Client: The target is a NusG-like N-terminal domain-containing protein from Acidobacteriota: MTEGVKLDDLEFSRQELWYAIHTKPRQEDFAEANLRNLGLPTFNPKLKERKLIRGVRQDVIKPLFPSYIFCKFRCRDFLRAVKYARGVRDIVRAGDIPIPVGEEIIAVIRQRMRGGYVVIEPPKFNPGDKVVVEDGPLRGFVGIFERETKDSERVVILLNTIKYQARVVMEREHLKKL

The starting minibinder is: MSEVERELREVLEGLERLVEEHEEKYGPLDDIIVLAAYIKALAYAEQVKEGMSREEFLEELREKLEEYR

Backbone model:
């Protein structure tokens, strides 16, 4: 138990380290601004997705880690100020002891950023994979993945019906593996 | 080992099993998705204030990973 150990006595509390910050819902940017106003380094990675909204593909920008951002500080000097900054719910911690986030984790995320955003690679389908259609007019049907089209945004599947298998071209994002 | 350290260990071992099961069944997950799951597991183990059990948390996490199958 850590109840008898004071934070100020721990060696890491005197070091400037990264911490994960639990923000209020959808207040990642607001919390980041308030922490930066304290003069602290922050990291608030974003994800860029192409989504089909009402039939139109749009770029949507969202937090990579919803409700979490990162902030670098010395606990001895800034723990209370960070915890009570506007937009912040808490600092990720064990009991009363904040848990540092390793520099290597921050570095991995930065290495995946392109143009200020993280890109997540779509799942790879292999020929013969069983797939289910989760959106669109054929939602609920099961098929077999055959191949991608040249643009990789659409795929060809063999759709199982009661009577026949039909070869259908559809949006990659409407499919999941079974 | 403290109770918090044990809970963190148990949750992270659970996450590792979920990832292995997913990858065995569906193929590799993007490293960023695995990292996001890791961050959520750290937050669960270190800030649990509600009645959600570790098993309930891991099942919700499994459902999230299924979005990337």
């Amino acid at each position: 138990m850590t109840e008898g150990v004071k934070l100020d006595d721990l060696e890491f509390s005197r070091q400037e380290l990264w911490y994960a910050i639990h923000t209020k819902p959808r207040q990642e940017d607001f919390a980041e601004a308030n922490l930066r106003n304290l003069g602290l380094p922050t990291f608030n990675p974003k994800l860029k997705e192409r989504k089909l909204i009402r039939g139109v593909r749009q770029d949507v920008i969202k937090p990579l880690f919803p409700s979490y951002i990162f902030c670098k500080f010395r606990c001895r000097d800034f723990l209370r100020a960070v915890k009570y900054a506007r937009g912040v719910r808490d600092i990720v911690r064990a009991g009363d002891i904040p848990i540092p986030v390793g520099e290597e984790i921050i570095a991995v995320i930065r290495q995946r950023m392109r143009g200020g955003y993280v890109v997540i690679e779509p799942p790879k389908f292999n020929p013969g994979d069983k797939v289910v259609v989760e959106d669109g007019p054929l939602r609920g049907f099961v098929g077999i993945f055959e191949r991608e089209t040249k643009d990789s945004e659409r795929v060809v599947i063999l759709l199982n019906t009661i009577k026949y298998q039909a070869r259908v071209v559809m949006e990659r994002e409407h499919l999941k593996k079974l | 080992m403290s109770e918090v350290e044990r809970e963190l260990r148990e949750v992270l071992e659970g996450l590792e099993r979920l990832v292995e099961e997913h990858e065995e069944k569906y193929g590799p997950l993007d490293d960023i998705i695995v990292l996001a799951a890791y961050i959520k597991a750290l937050a669960y183990a270190e800030q649990v204030k509600e009645g959600m059990s570790r098993e309930e948390f891991l099942e919700e996490l499994r459902e999230k990973l299924e979005e990337y199958r």

What is the site like?

Consultant: It is largely hydrophobic. The binder's second helix lies against target L64, F65, Y68, F70, I105, I109 and I120, while its C-terminal end reaches target K176 and K177. Nothing here is measured: the structures and all effects on binding are model predictions. Each mutant is compared with the reference, the best design so far.

Client: What does A43T do? Binder A43, in the second helix, touches target Y68 and V92.

Consultant: The mutant ranks higher and becomes the reference. T43 keeps Y68 but loses V92, and binder K49 no longer sits near target R93. Relief of that like-charge repulsion may contribute.

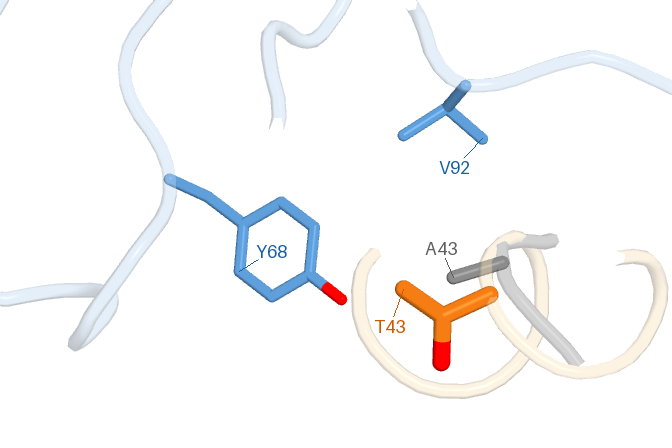
A43T beside target Y68 and V92, with the old side chain gray, the new one orange and target residues blue. In every panel, a dashed line is a polar contact in that particular model; the text follows the consensus of the predictions, so the two can differ.

Client: And L29I, in a binder loop, where the leucine has no steady target contact?

Consultant: It ranks lower, and the binder's placement becomes uncertain, so we keep leucine. Branching next to the backbone might strain the loop, but the contacts offer no explanation.

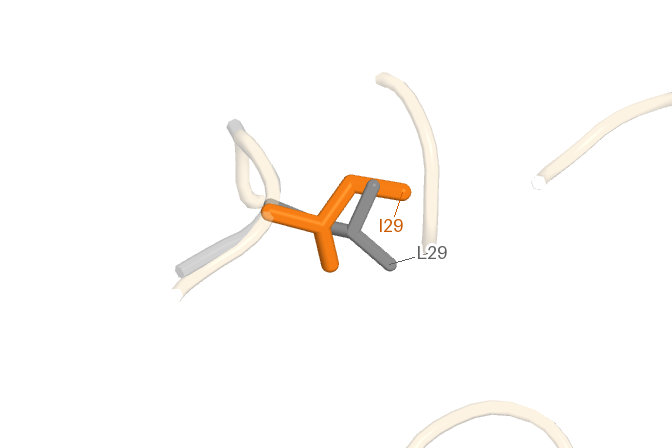
L29I, with no target residue near enough to draw.

Client: What about E46R? This second-helix glutamate hydrogen-bonds to target H22 and Y68.

Consultant: The modelled interaction gets weaker, so E46 stays. Arginine touches H22 and forms a salt bridge with target D90, but gives up the hydrogen bonds and approaches the positive target R89. That trade probably costs more than it returns.

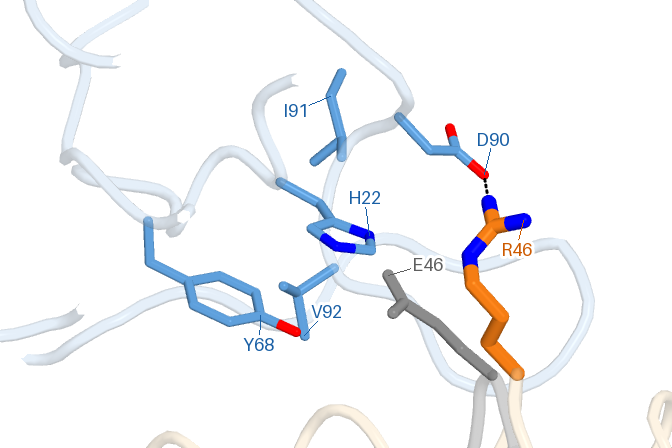
E46R with target H22, Y68 and D90.

Client: Take A36R+I39L, also in the second helix. Both original residues touch target F65, and I39 also meets F70.

Consultant: The pair is predicted to stabilize the complex and is carried forward. R36 lies against target L64 and F65 and hydrogen-bonds to the L64 backbone, while L39 keeps the same partners. Arginine's reach is a plausible reason, though neither mutation is isolated.

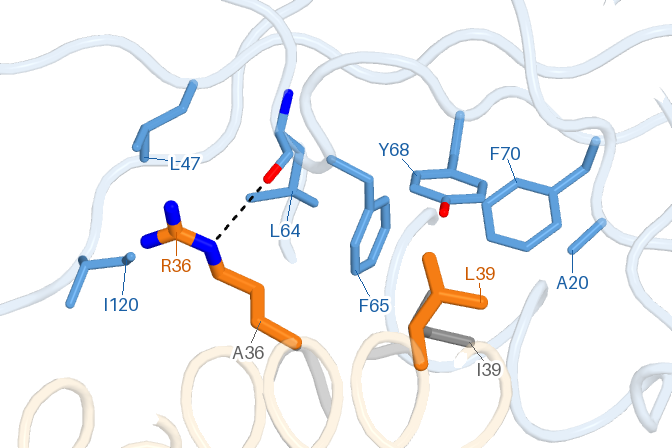
A36R+I39L with target L64, F65 and F70.

Client: How does D31Q+L42F fare? On that helix, D31 grazes target R112 and L42 rests on target I99.

Consultant: It ranks lower and is dropped. Q31 reaches target V108 and F42 adds target V92, but binder V4, R36 and Y38 lose their packing on target A94, L64 and I105, respectively. The larger ring may shift the binder, or the lost negative charge may matter.

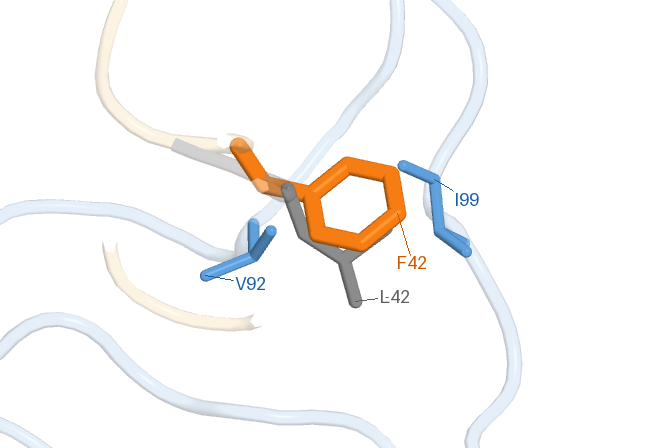
L42F with target V92 and I99.

Client: And A37L? This second-helix alanine makes no lasting contact with the target.

Consultant: The ranking is about level, so the reference stands. Leucine finds no partner either, which probably explains it. Elsewhere, binder E46 gains packing on target H22, while binder R69 loses its salt bridge with target E134.

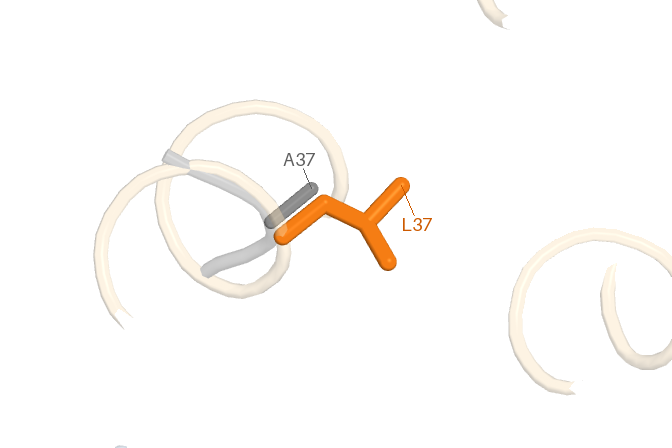
A37L, with no target residue within drawing range.

Client: In the first helix, binder V4 sits against target A94. What happens with V4A?

Consultant: The modelled interaction gets stronger, making this the reference. Alanine still touches A94, and binder L8 now meets target I99. A smaller side chain may let the helix settle closer.

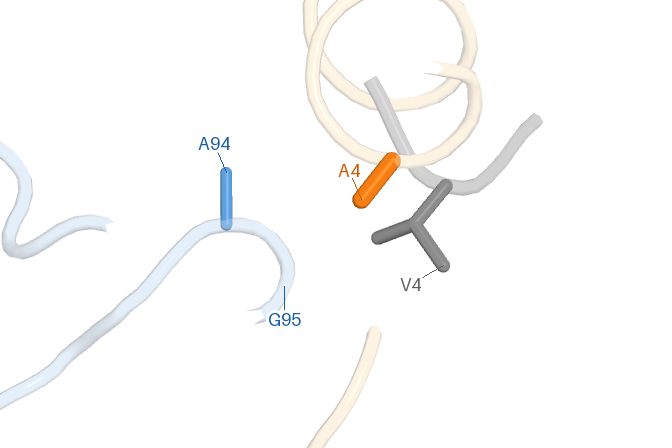
V4A beside target A94 and G95.

Client: What does E46R do in this background, where the glutamate still hydrogen-bonds to target H22 and Y68?

Consultant: It is predicted to destabilize the complex and is set aside. R46 touches H22 and lies near target R89, now without the D90 bridge, and binder R36 loses its packing on target L64. The missing hydrogen bonds again look costly.

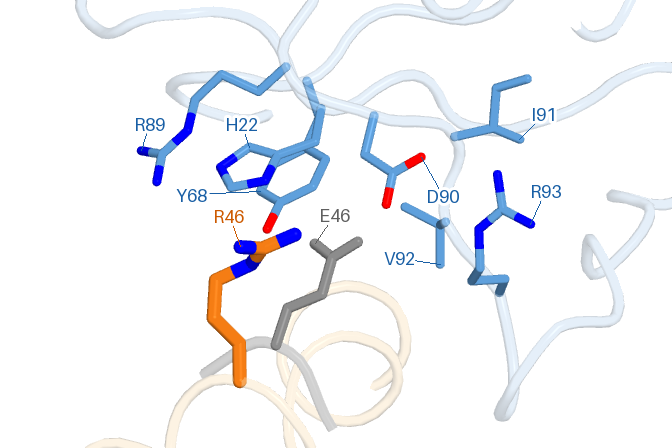
E46R with target H22, Y68, R89 and D90.

Client: And Y44F+E46R? Binder Y44 has no regular target partner, and E46 has those same bonds.

Consultant: This ranks lower, leaving the reference unchanged. F44 stays out of contact and R46 bridges to target D90, but binder A4, L35 and R36 lose packing on target A94, V108 and L64, respectively. Since E46R ranks lower alone, it is the likelier cause.

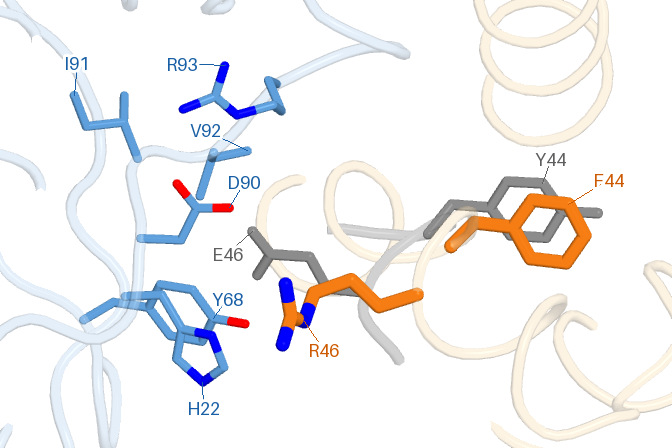
Y44F+E46R with target H22, Y68 and D90.

Client: What of E5K, in the first helix, where the glutamate only brushes target A94?

Consultant: The modelled interaction is essentially unchanged, and E5 remains. Lysine is just as marginal a contact, although binder L35 loses target I109. With no charged partner, the charge here seems to matter little.

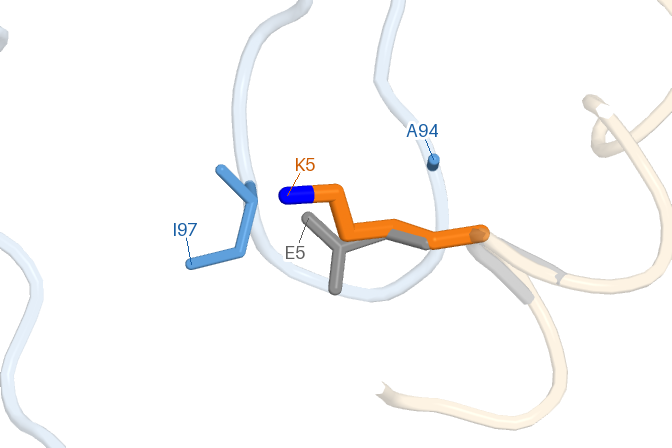
E5K near target A94 and I97.

Client: Consider L35I+L39I. Binder L35 contacts target I105, V108 and I109, and L39 currently touches target F65 and Y68.

Consultant: The mutant ranks higher and takes over as reference. I35 keeps its partners and adds F65, while the restored I39 meets target F65, F70 and V101. Isoleucine's shape may fit this hydrophobic patch better, though the credit cannot be divided.

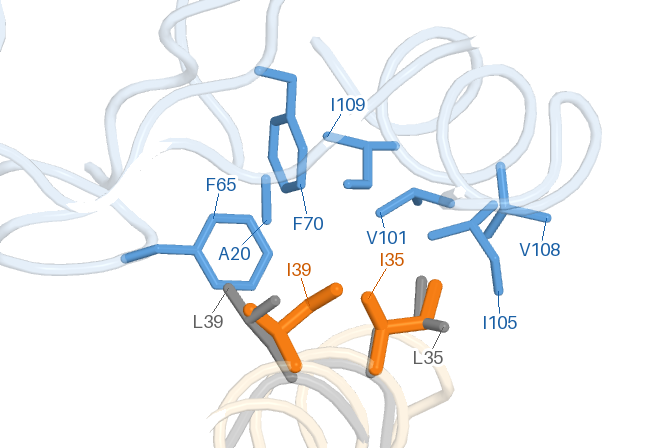
L35I+L39I with target F65, F70, V101, I105, V108 and I109.

Client: How about A4V+R36E? Binder A4 touches target A94. R36 lies on target L64 and F65, bonds to the L64 backbone and sits near the like-charged target K62.

Consultant: The modelled interaction gets weaker, so neither is kept. V4 still touches A94, but E36 retains only F65. Glutamate removes the repulsion yet cannot donate that hydrogen bond. Valine has already ranked below alanine, so both mutations may contribute.

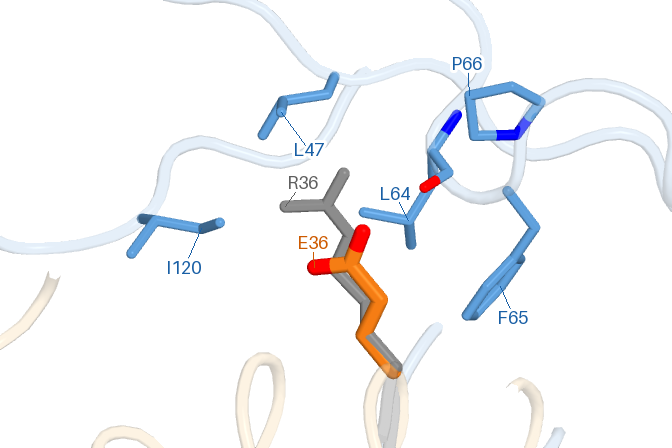
R36E with target L64 and F65.

Client: And A4Y+D30K? Binder A4 is against target A94, while loop residue D30 forms a salt bridge with target R112 and touches I120.

Consultant: It ranks far lower and is discarded. With no reliable binding pose, new contacts cannot be read. Tyrosine may crowd the target loop around A94, and lysine would face a like charge in R112; either could be responsible.

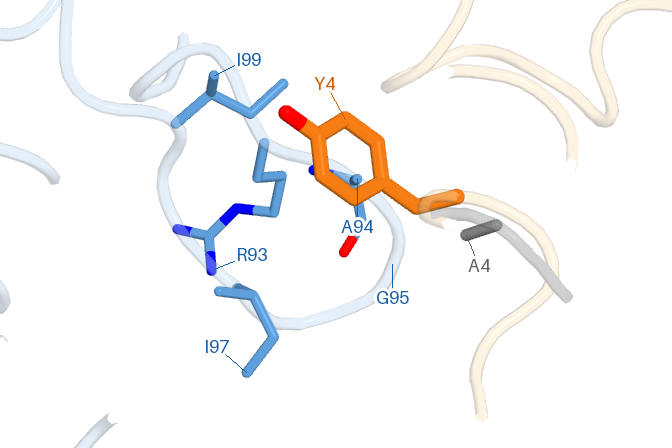
A4Y laid onto the reference pose, with target R93, A94 and G95.

Client: What does E16K+T43E give? Binder E16, in the first helix, has no steady target contact, and T43 rests on target Y68.

Consultant: The pair is predicted to destabilize the complex, so the reference holds. K16 remains out of contact and E43 still touches Y68, which leaves the result unexplained. A charge beside that aromatic ring and V92 may be poorly accommodated.

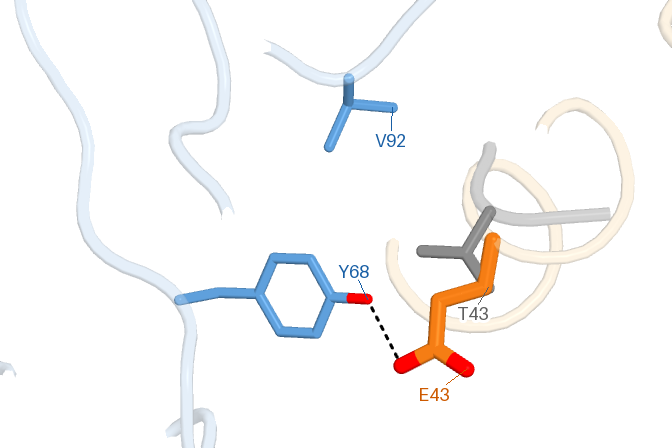
T43E with target Y68 and V92.

Client: And Y26K+R69K? Binder Y26, in the first helix, makes a backbone hydrogen bond to target K177. The terminal R69 bridges to target E134, touches K176 and bonds to the K177 backbone.

Consultant: It ranks about the same and is not adopted. K26 only skims K177, K69 keeps just K176, and binder E67 loses its backbone bond to K176. Binder Y68 gains a hydrogen bond to target E49. That may compensate, or these peripheral bonds may contribute little.

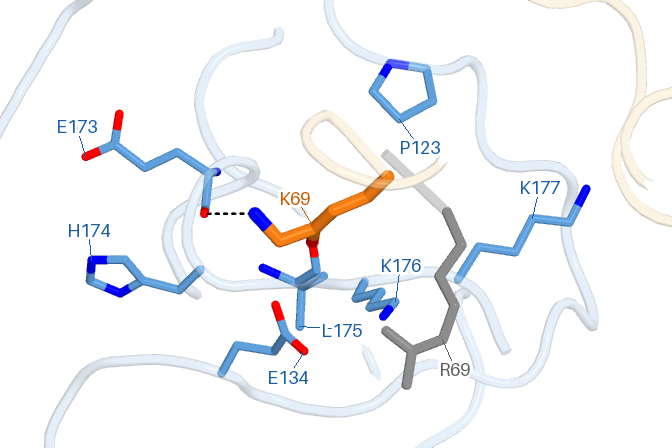
R69K with target E134, K176 and K177.

Client: Which design is best overall?

Consultant: The one carrying V4A+L35I+A36R+A43T, with position 39 back at isoleucine. It ranks far higher than the start, and its interface is confidently predicted.

Its sequence is: MSEAERELREVLEGLERLVEEHEEKYGPLDDIIVIRAYIKALTYAEQVKEGMSREEFLEELREKLEEYR

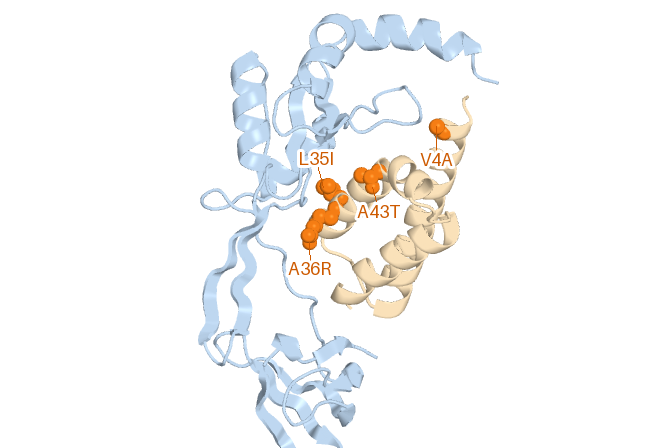
The final complex, with the target pale blue, the binder pale orange and side chains differing from the start as orange spheres.

Client: So what does this target want from a binder?

Consultant: The predictions favor a hydrophobic face on the second helix. Binder I32, I33, I35 and I39 cover the target patch that includes L64, F65, F70, I105, I109 and I120, with L42 on target I99. Of these, only 35, 39 and 42 are varied.

Around that face, they favor a small residue at binder position 4 against target A94, threonine at 43 against target Y68, and glutamate at 46 to hydrogen-bond with target H22. The best design also has arginine at 36 bonding to the target L64 backbone and aspartate at 30 paired with target R112. Positions 5, 26, 37 and 69 appear tolerant of the substitutions tried.

They argue against arginine at 46, isoleucine at 29 and extra bulk at 4. Lysine at 30, glutamate at 36 or 43, and phenylalanine at 42 are also suspect, though each appears only alongside another mutation.